# Designing a minibinder against a Leptonema lytic transglycosylase

The binder covers a mostly helical surface on the catalytic region of a Leptonema lytic transglycosylase, where aromatic and aliphatic side chains lie among acidic residues and several arginines.

Target sequence: MNKNGRRTLKRGILTLTGLTAAGMMDMPEPARLTDPDQWFSKEQTLAHPDHDLLVTHIRAMNPKIEPGEDERLARIILKESAMLRVPATARIDGQPVDPVLFVTAVIETESSFDRKAVSSADARGYMQVMPATLLWIRDRSQMAVDPADIHETEVNLMLGVHYLSFLFDEFQDPALVALAYNAGPGNLRRGFYDPRYWMKVQRFYRTLKKKKAS

Starting binder, 94 residues: MLTEKRKTIEINGKPVDIHVVMENGSEEELEKLADEVEEELEKLEGNEEFEDVRFRVMVILDDEGELTIPFIPENPEDYEIMQKLKKKFLKKFS

In silico complex, binder last:
Amino acid sequence: MNKNGRRTLKRGILTLTGLTAAGMMDMPEPARLTDPDQWFSKEQTLAHPDHDLLVTHIRAMNPKIEPGEDERLARIILKESAMLRVPATARIDGQPVDPVLFVTAVIETESSFDRKAVSSADARGYMQVMPATLLWIRDRSQMAVDPADIHETEVNLMLGVHYLSFLFDEFQDPALVALAYNAGPGNLRRGFYDPRYWMKVQRFYRTLKKKKAS
Amino acid sequence: MLTEKRKTIEINGKPVDIHVVMENGSEEELEKLADEVEEELEKLEGNEEFEDVRFRVMVILDDEGELTIPFIPENPEDYEIMQKLKKKFLKKFS
């Protein structure tokens, strides 16, 4: 993900406007990807062994998080991390990558679990998604995403995790994936990257892994 | 506290960039690690598998003593060869 991305509004409104005008009478609006209650059950996430770990960690790291958002974020991390493409050979500290912990560590690195984070380069939300990256993903994958929803928890994580999967396909190594997420894949290949970013992700990942083993 | 060193060497007529990073390492320890990485890379001279491969290597030694050694090929199709190199380096340096 390159932090120099552009913001562009897409014409997804035409399709939504047509259906919404009719739906304002009697038809329901199309479900948005940002509606976690429509896409992921609470019971499924409560049964996940990492659920309580994530909620507790998120609250500890962002004590100002809005009521209910800590549980919503944890639920969406679990859902979206299941979609992360991680090569079977990928290792952190000699162990297979845990997608839940890796995604959580990236979120912590990017935003400290602040849904409203905006960087000076216009990177947005939990995973600091650039608007240009959103548009690139939408056009490439035909994903039904409204750029106005970039701060919505499910949209932001879906975009960020999709981009991480793209980077895993290209680089396979988690350290390279993290560095490319921060600097952009082209910059990484040219040597324009900051090792501190990976060390921060790795440190957060280790902290979570230790907490999970307790 | 990070210490870092970058160096470019030539392998099979191609530049190879080395980036060594140590957390809480002395300048002497950094130089020693960089020299060891260079010596291991120099063994690739004359190796047919690496004649047309340009890459960058990072060697990151953290404060827990763990090594991260990512290889960055210039060409993505060389990733499989980079994985072979990574396994060799991890065995040597771990």

Every structure and outcome here is a computed view of the interface, not a laboratory measurement. Each trial makes swaps in the template, the best binder so far.

## Trial 1

R6T, T68F and K86H replace binder residues that respectively hydrogen-bond to the target's G191 backbone, rest against its W198 and pair with its D173. The combination is predicted to weaken binding greatly. No reliable complex emerges, so the cause is unclear, and the starting design remains the template.

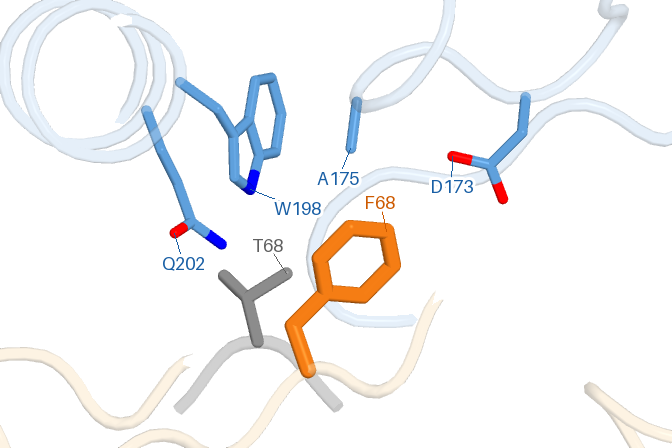
T68F, with the old side chain gray, the new one orange, and target D173, A175, W198 and Q202 blue. Here and below, any dashes link polar atoms that lie close in one sampled model; the description keeps to bonds found in a majority of the models.

## Trial 2

P76K changes a loop proline lying against target R189. The substitution enhances predicted affinity and enters the template. The lysine forms a salt bridge with target E170, which probably explains the gain.

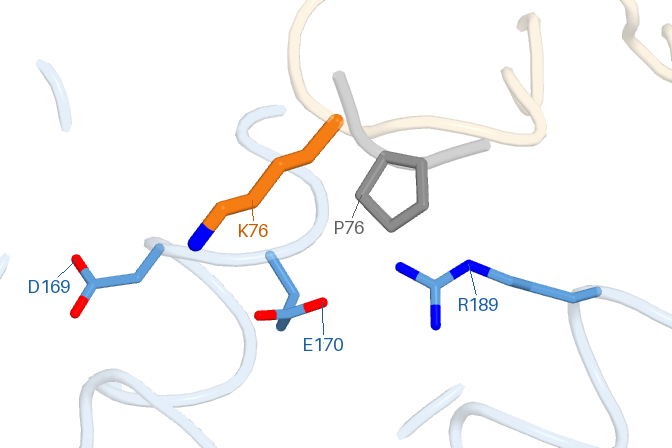
P76K near target D169, E170 and R189.

## Trial 3

E42R alters a helix 1 position with no lasting target contact. M58L changes a strand 3 residue touching target L179 and Y193, and Y79M a helix 2 residue touching target F171 and Q172. Introduce all three and modelled binding improves, so they carry forward.

L58 keeps only Y193 and M79 only F171. Binder I72 gains target Y193 and binder E64 pairs with target K210, while K76 loses its salt bridge. The smaller side chains may let the surfaces settle differently, but no swap is isolated.

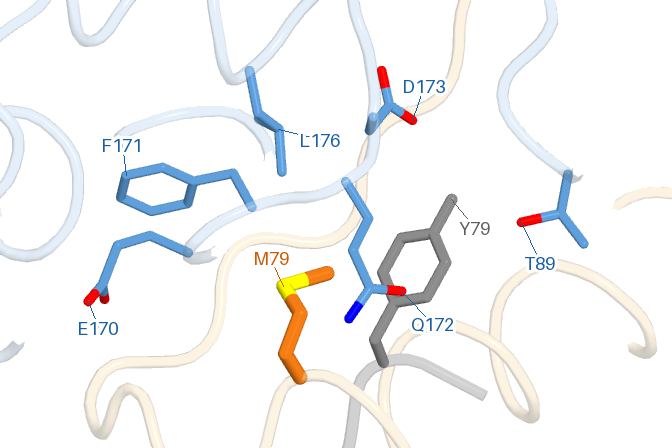
Y79M near target F171, Q172 and L176.

## Trial 4

D63A removes a loop aspartate paired with target R203. It has essentially no effect on predicted binding and is set aside. Alanine makes no lasting contact, suggesting that this salt bridge contributes little.

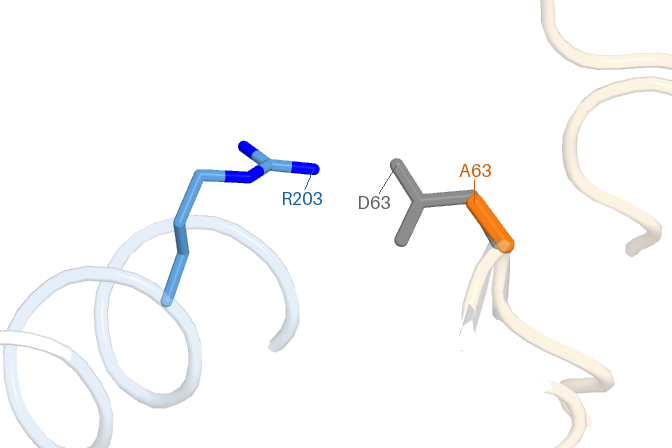
D63A beside target R203.

## Trial 5

I60V shortens a strand 3 residue touching target M199, while M79K and K86R change helix 2 contacts with target F171 and D173. The substitutions are about neutral for computed affinity, and the template stays. V60 and R86 keep their partners, as conservative swaps often do. K79 instead reaches target Q172 and the D169 backbone.

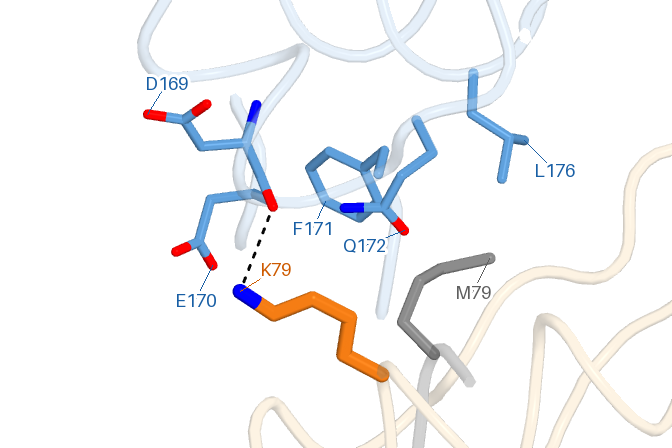
M79K near target D169, F171 and Q172.

## Trial 6

I72V trims a strand 4 side chain nestled against target L176, L188 and Y193. L33F and K87E alter helical positions without steady target contacts. Introduce these and predicted binding hardly shifts, leaving the template unchanged. V72 retains both leucines and trades Y193 for target R189. Binder K76 regains its salt bridge as E64 loses one, so the changes may cancel.

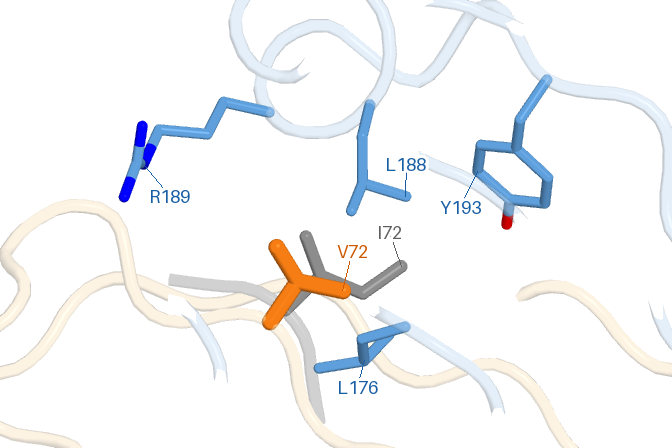
I72V among target L176, L188, R189 and Y193.

## Trial 7

F71M changes a strand 4 residue grazing target L176, and M79D replaces the methionine against target F171. The pair has little effect on modelled binding and is not kept. D79 pairs with target R189, while binder I72 exchanges target Y193 for F171 and R189. Position 79 seems able to find different partners to suit its chemistry.

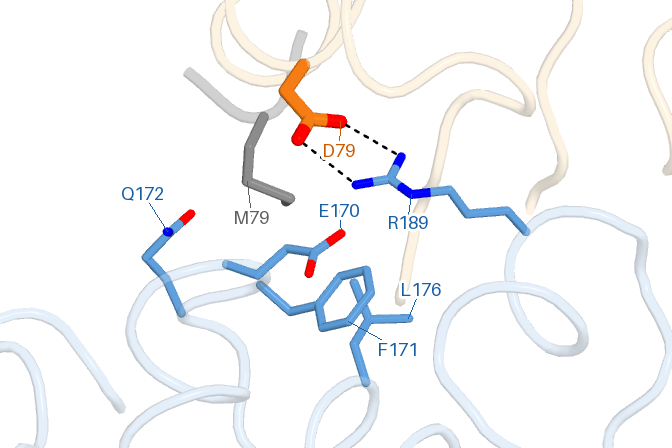
M79D near target F171, Q172 and R189.

## Trial 8

In strand 1, L2H replaces a leucine against target R196 and M199, and R6Y replaces the arginine bonded to target G191. E74A changes a loop residue brushing target R189. These substitutions reduce predicted affinity and are dropped. H2 keeps R196 but loses M199, which binder V21 now touches, and Y6 has no steady partner. Either strand 1 loss could contribute.

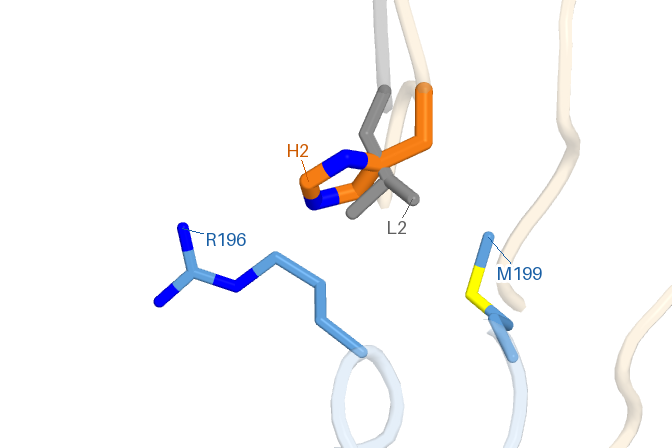
L2H beside target R196 and M199.

## Trial 9

R6Y again replaces the partner of target G191, now with T68V and P73A in strand 4. In this template, T68 only skims target A175, W198 and Q202, and P73 skims target R189. Introduce the three and the result is a steep decline in computed binding, so the template holds.

V68 and A73 remain marginal, Y6 loses the hydrogen bond, and binder E64 parts from target K210. These contacts do not readily explain so large a fall.

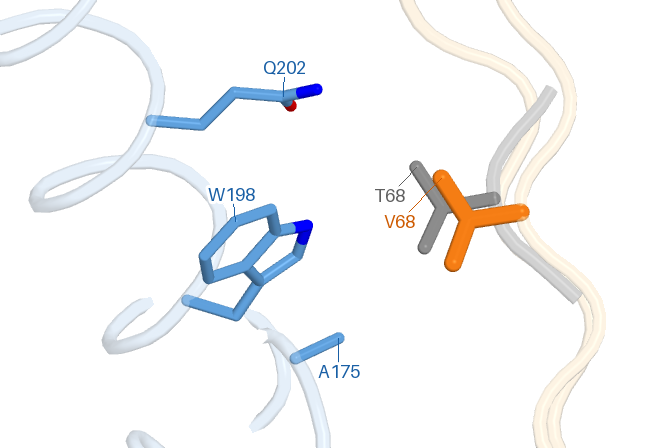
T68V near target A175, W198 and Q202.

## Trial 10

H19R changes a strand 2 histidine that hydrogen-bonds to target Y193 and touches P195. R56L removes strand 3 hydrogen bonds to the target's R189 and R190 backbone, and E64P removes loop salt bridges to target R206 and K210. Together they sharply weaken predicted binding and are discarded. No dependable binding arrangement is found, plausibly because several polar anchors change at once.

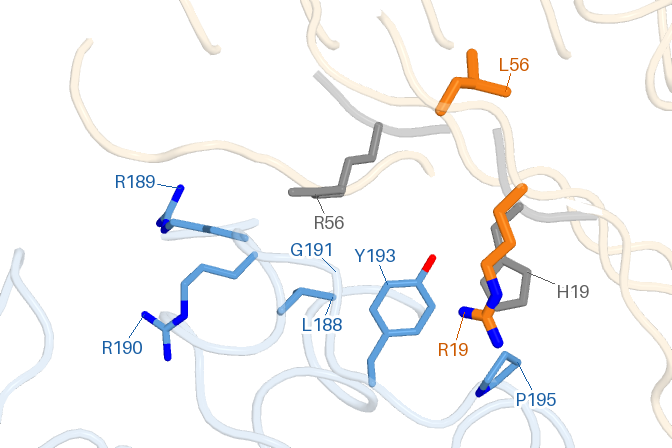
R56L and H19R, overlaid on the template's pose, near target R189, R190, Y193 and P195.

## Trial 11

R56L again removes those backbone bonds, while I72D replaces the isoleucine against target L176, L188 and Y193. The substitutions greatly reduce expected affinity and are rejected. Again the binder has no trustworthy placement. R56L is common to both failures, but putting a charge beside the target's leucines could be costly too.

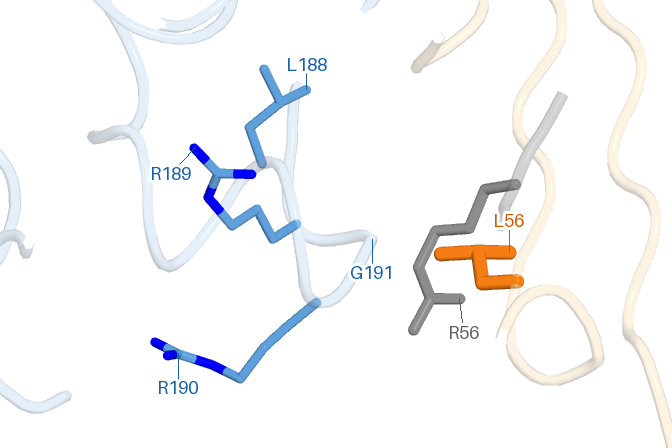
R56L, overlaid on the template's pose, near target R189, R190 and G191.

## Trial 12

P70S replaces a strand 4 proline resting on target L176, and I72T changes the nearby contact with target L176, L188 and Y193. Introduce both and you get an improvement in predicted binding, and a new template.

S70 keeps L176 and adds a hydrogen bond to target D173, while T72 lies against target R189. Binder T68 now hydrogen-bonds to target W198, E66 touches target R206, and K76 pairs again with target E170, although E64 loses target K210. The serine hydroxyl may help seat the strand along this partly polar surface.

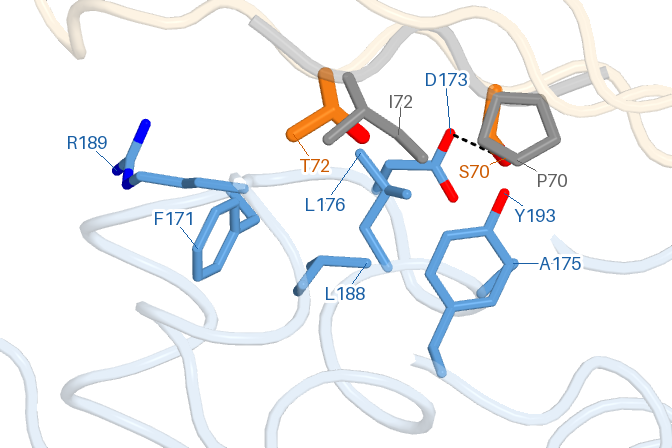
P70S and I72T near target D173, L176, L188 and R189.

## Trial 13

I69Y and F71W enlarge strand 4 residues that graze target D173 and L176. Q83Y enlarges a helix 2 residue just reaching target F171 and Q172. The set weakens modelled binding and is left behind.

Y69 and W71 stay peripheral, and Y83 hydrogen-bonds to target T89. However, binder P73, K76 and M79 lose interactions with target R189, E170 and Q172, respectively. The extra bulk may displace them.

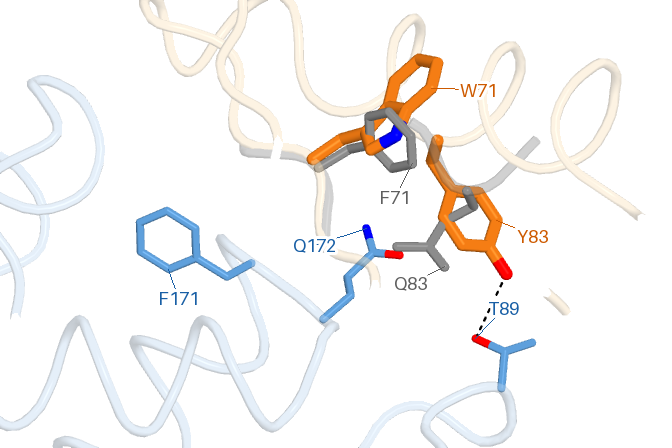
Q83Y and F71W with target T89, F171 and Q172.

## Trial 14

V57I alters a strand 3 position with no regular target partner, T72I replaces the threonine on target R189, and M79T changes the contact with target F171 and Q172. The substitutions are roughly neutral for predicted affinity and are not adopted.

I72 recovers its hydrophobic contacts and T79 adds a bond to the target's E170 backbone, but binder K76 loses E170. This hints that S70 matters more than T72 in trial 12.

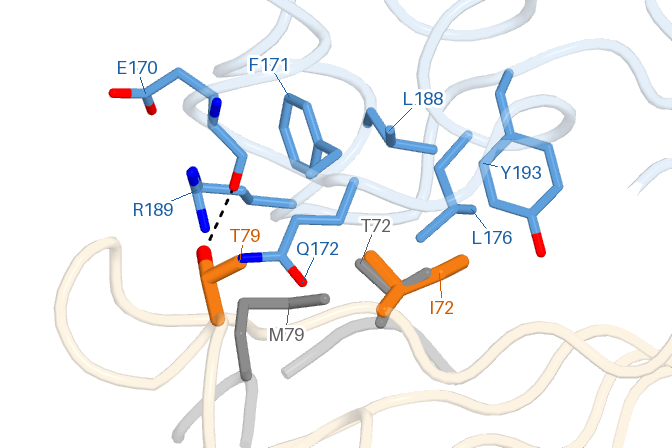
T72I and M79T near target E170, F171, L176, L188 and Y193.

## Trial 15

L58M changes the leucine on target Y193, S70V removes the hydroxyl bonded to target D173, and Q83E alters a faint contact with target F171 and Q172. Introduce them and computed binding declines, so the template stands.

M58 touches more of the target, adding L179 and P195, while V70 keeps only L176. The lost hydrogen bond is a plausible cause, though reversing a trial 3 swap or adding an acid may also matter.

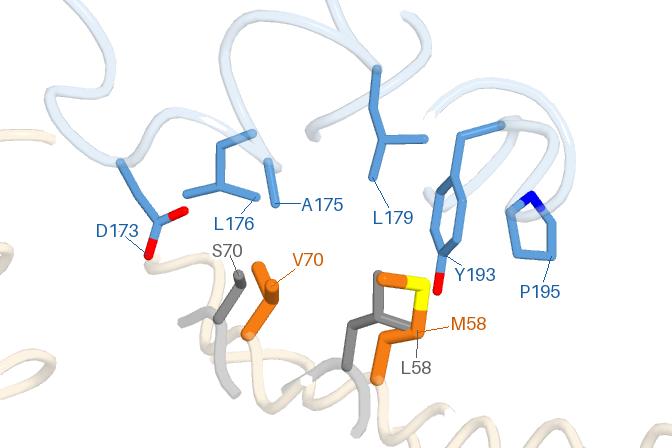
S70V and L58M near target D173, L176, L179 and Y193.

## Trial 16

R6Q replaces the arginine bonded to target G191, and K76R the lysine paired with target E170. The swaps have no clear effect on predicted binding and are not retained. R76 preserves the salt bridge and adds a bond to the target's D169 backbone, while Q6 has no steady contact. Either the G191 bond is dispensable or R76 compensates for it.

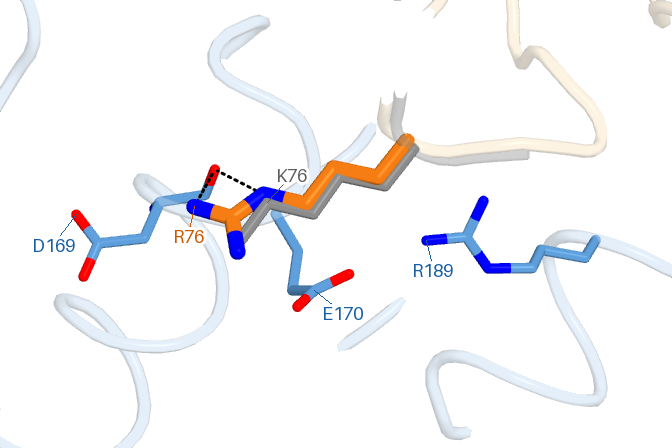
K76R near target D169, E170 and R189.

## What the target wants

The best design is the trial 12 template, carrying E42R, M58L, P70S, I72T, P76K and Y79M. It is predicted to bind far better than the start, with a confidently modelled interface.

Final binder: MLTEKRKTIEINGKPVDIHVVMENGSEEELEKLADEVEEELRKLEGNEEFEDVRFRVLVILDDEGELTISFTPENKEDMEIMQKLKKKFLKKFS

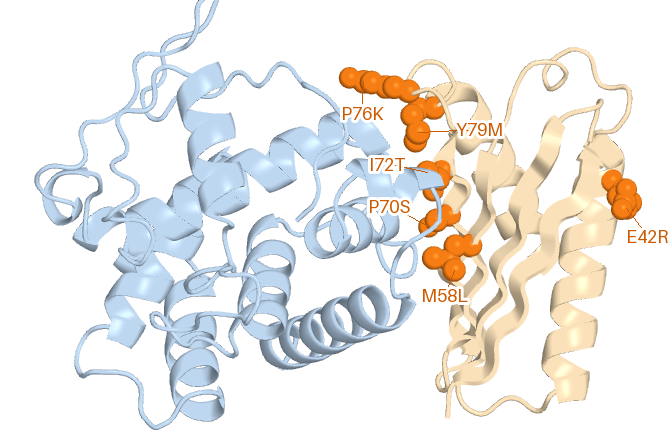
The final complex, with the target pale blue, the binder pale orange and side chains that differ from the start as orange spheres.

The predictions favor a sheet that lays binder L2, V21, L58 and I60 over target Y193, P195 and M199. Around these nonpolar contacts, binder H19 hydrogen-bonds to target Y193, R56 to the target's R189 and R190 backbone, and T68 to target W198. Acidic binder residues 23, 62 and 64 meet target R203 and R206, and K86 meets target D173. None of these contributions is tested alone.

The clearest preference is for a positive side chain at binder position 76, near target E170. A small hydrogen-bond donor at 70 also appears favored. Position 72 accommodates isoleucine, valine or threonine, and 79 accepts varied chemistry.

The predictions disfavor combinations that put leucine at 56, aspartate at 72, tyrosine at 6 or valine at 70, or that add aromatic bulk along strand 4. Because those swaps come in groups, treat each as a caution whose individual cost is unknown.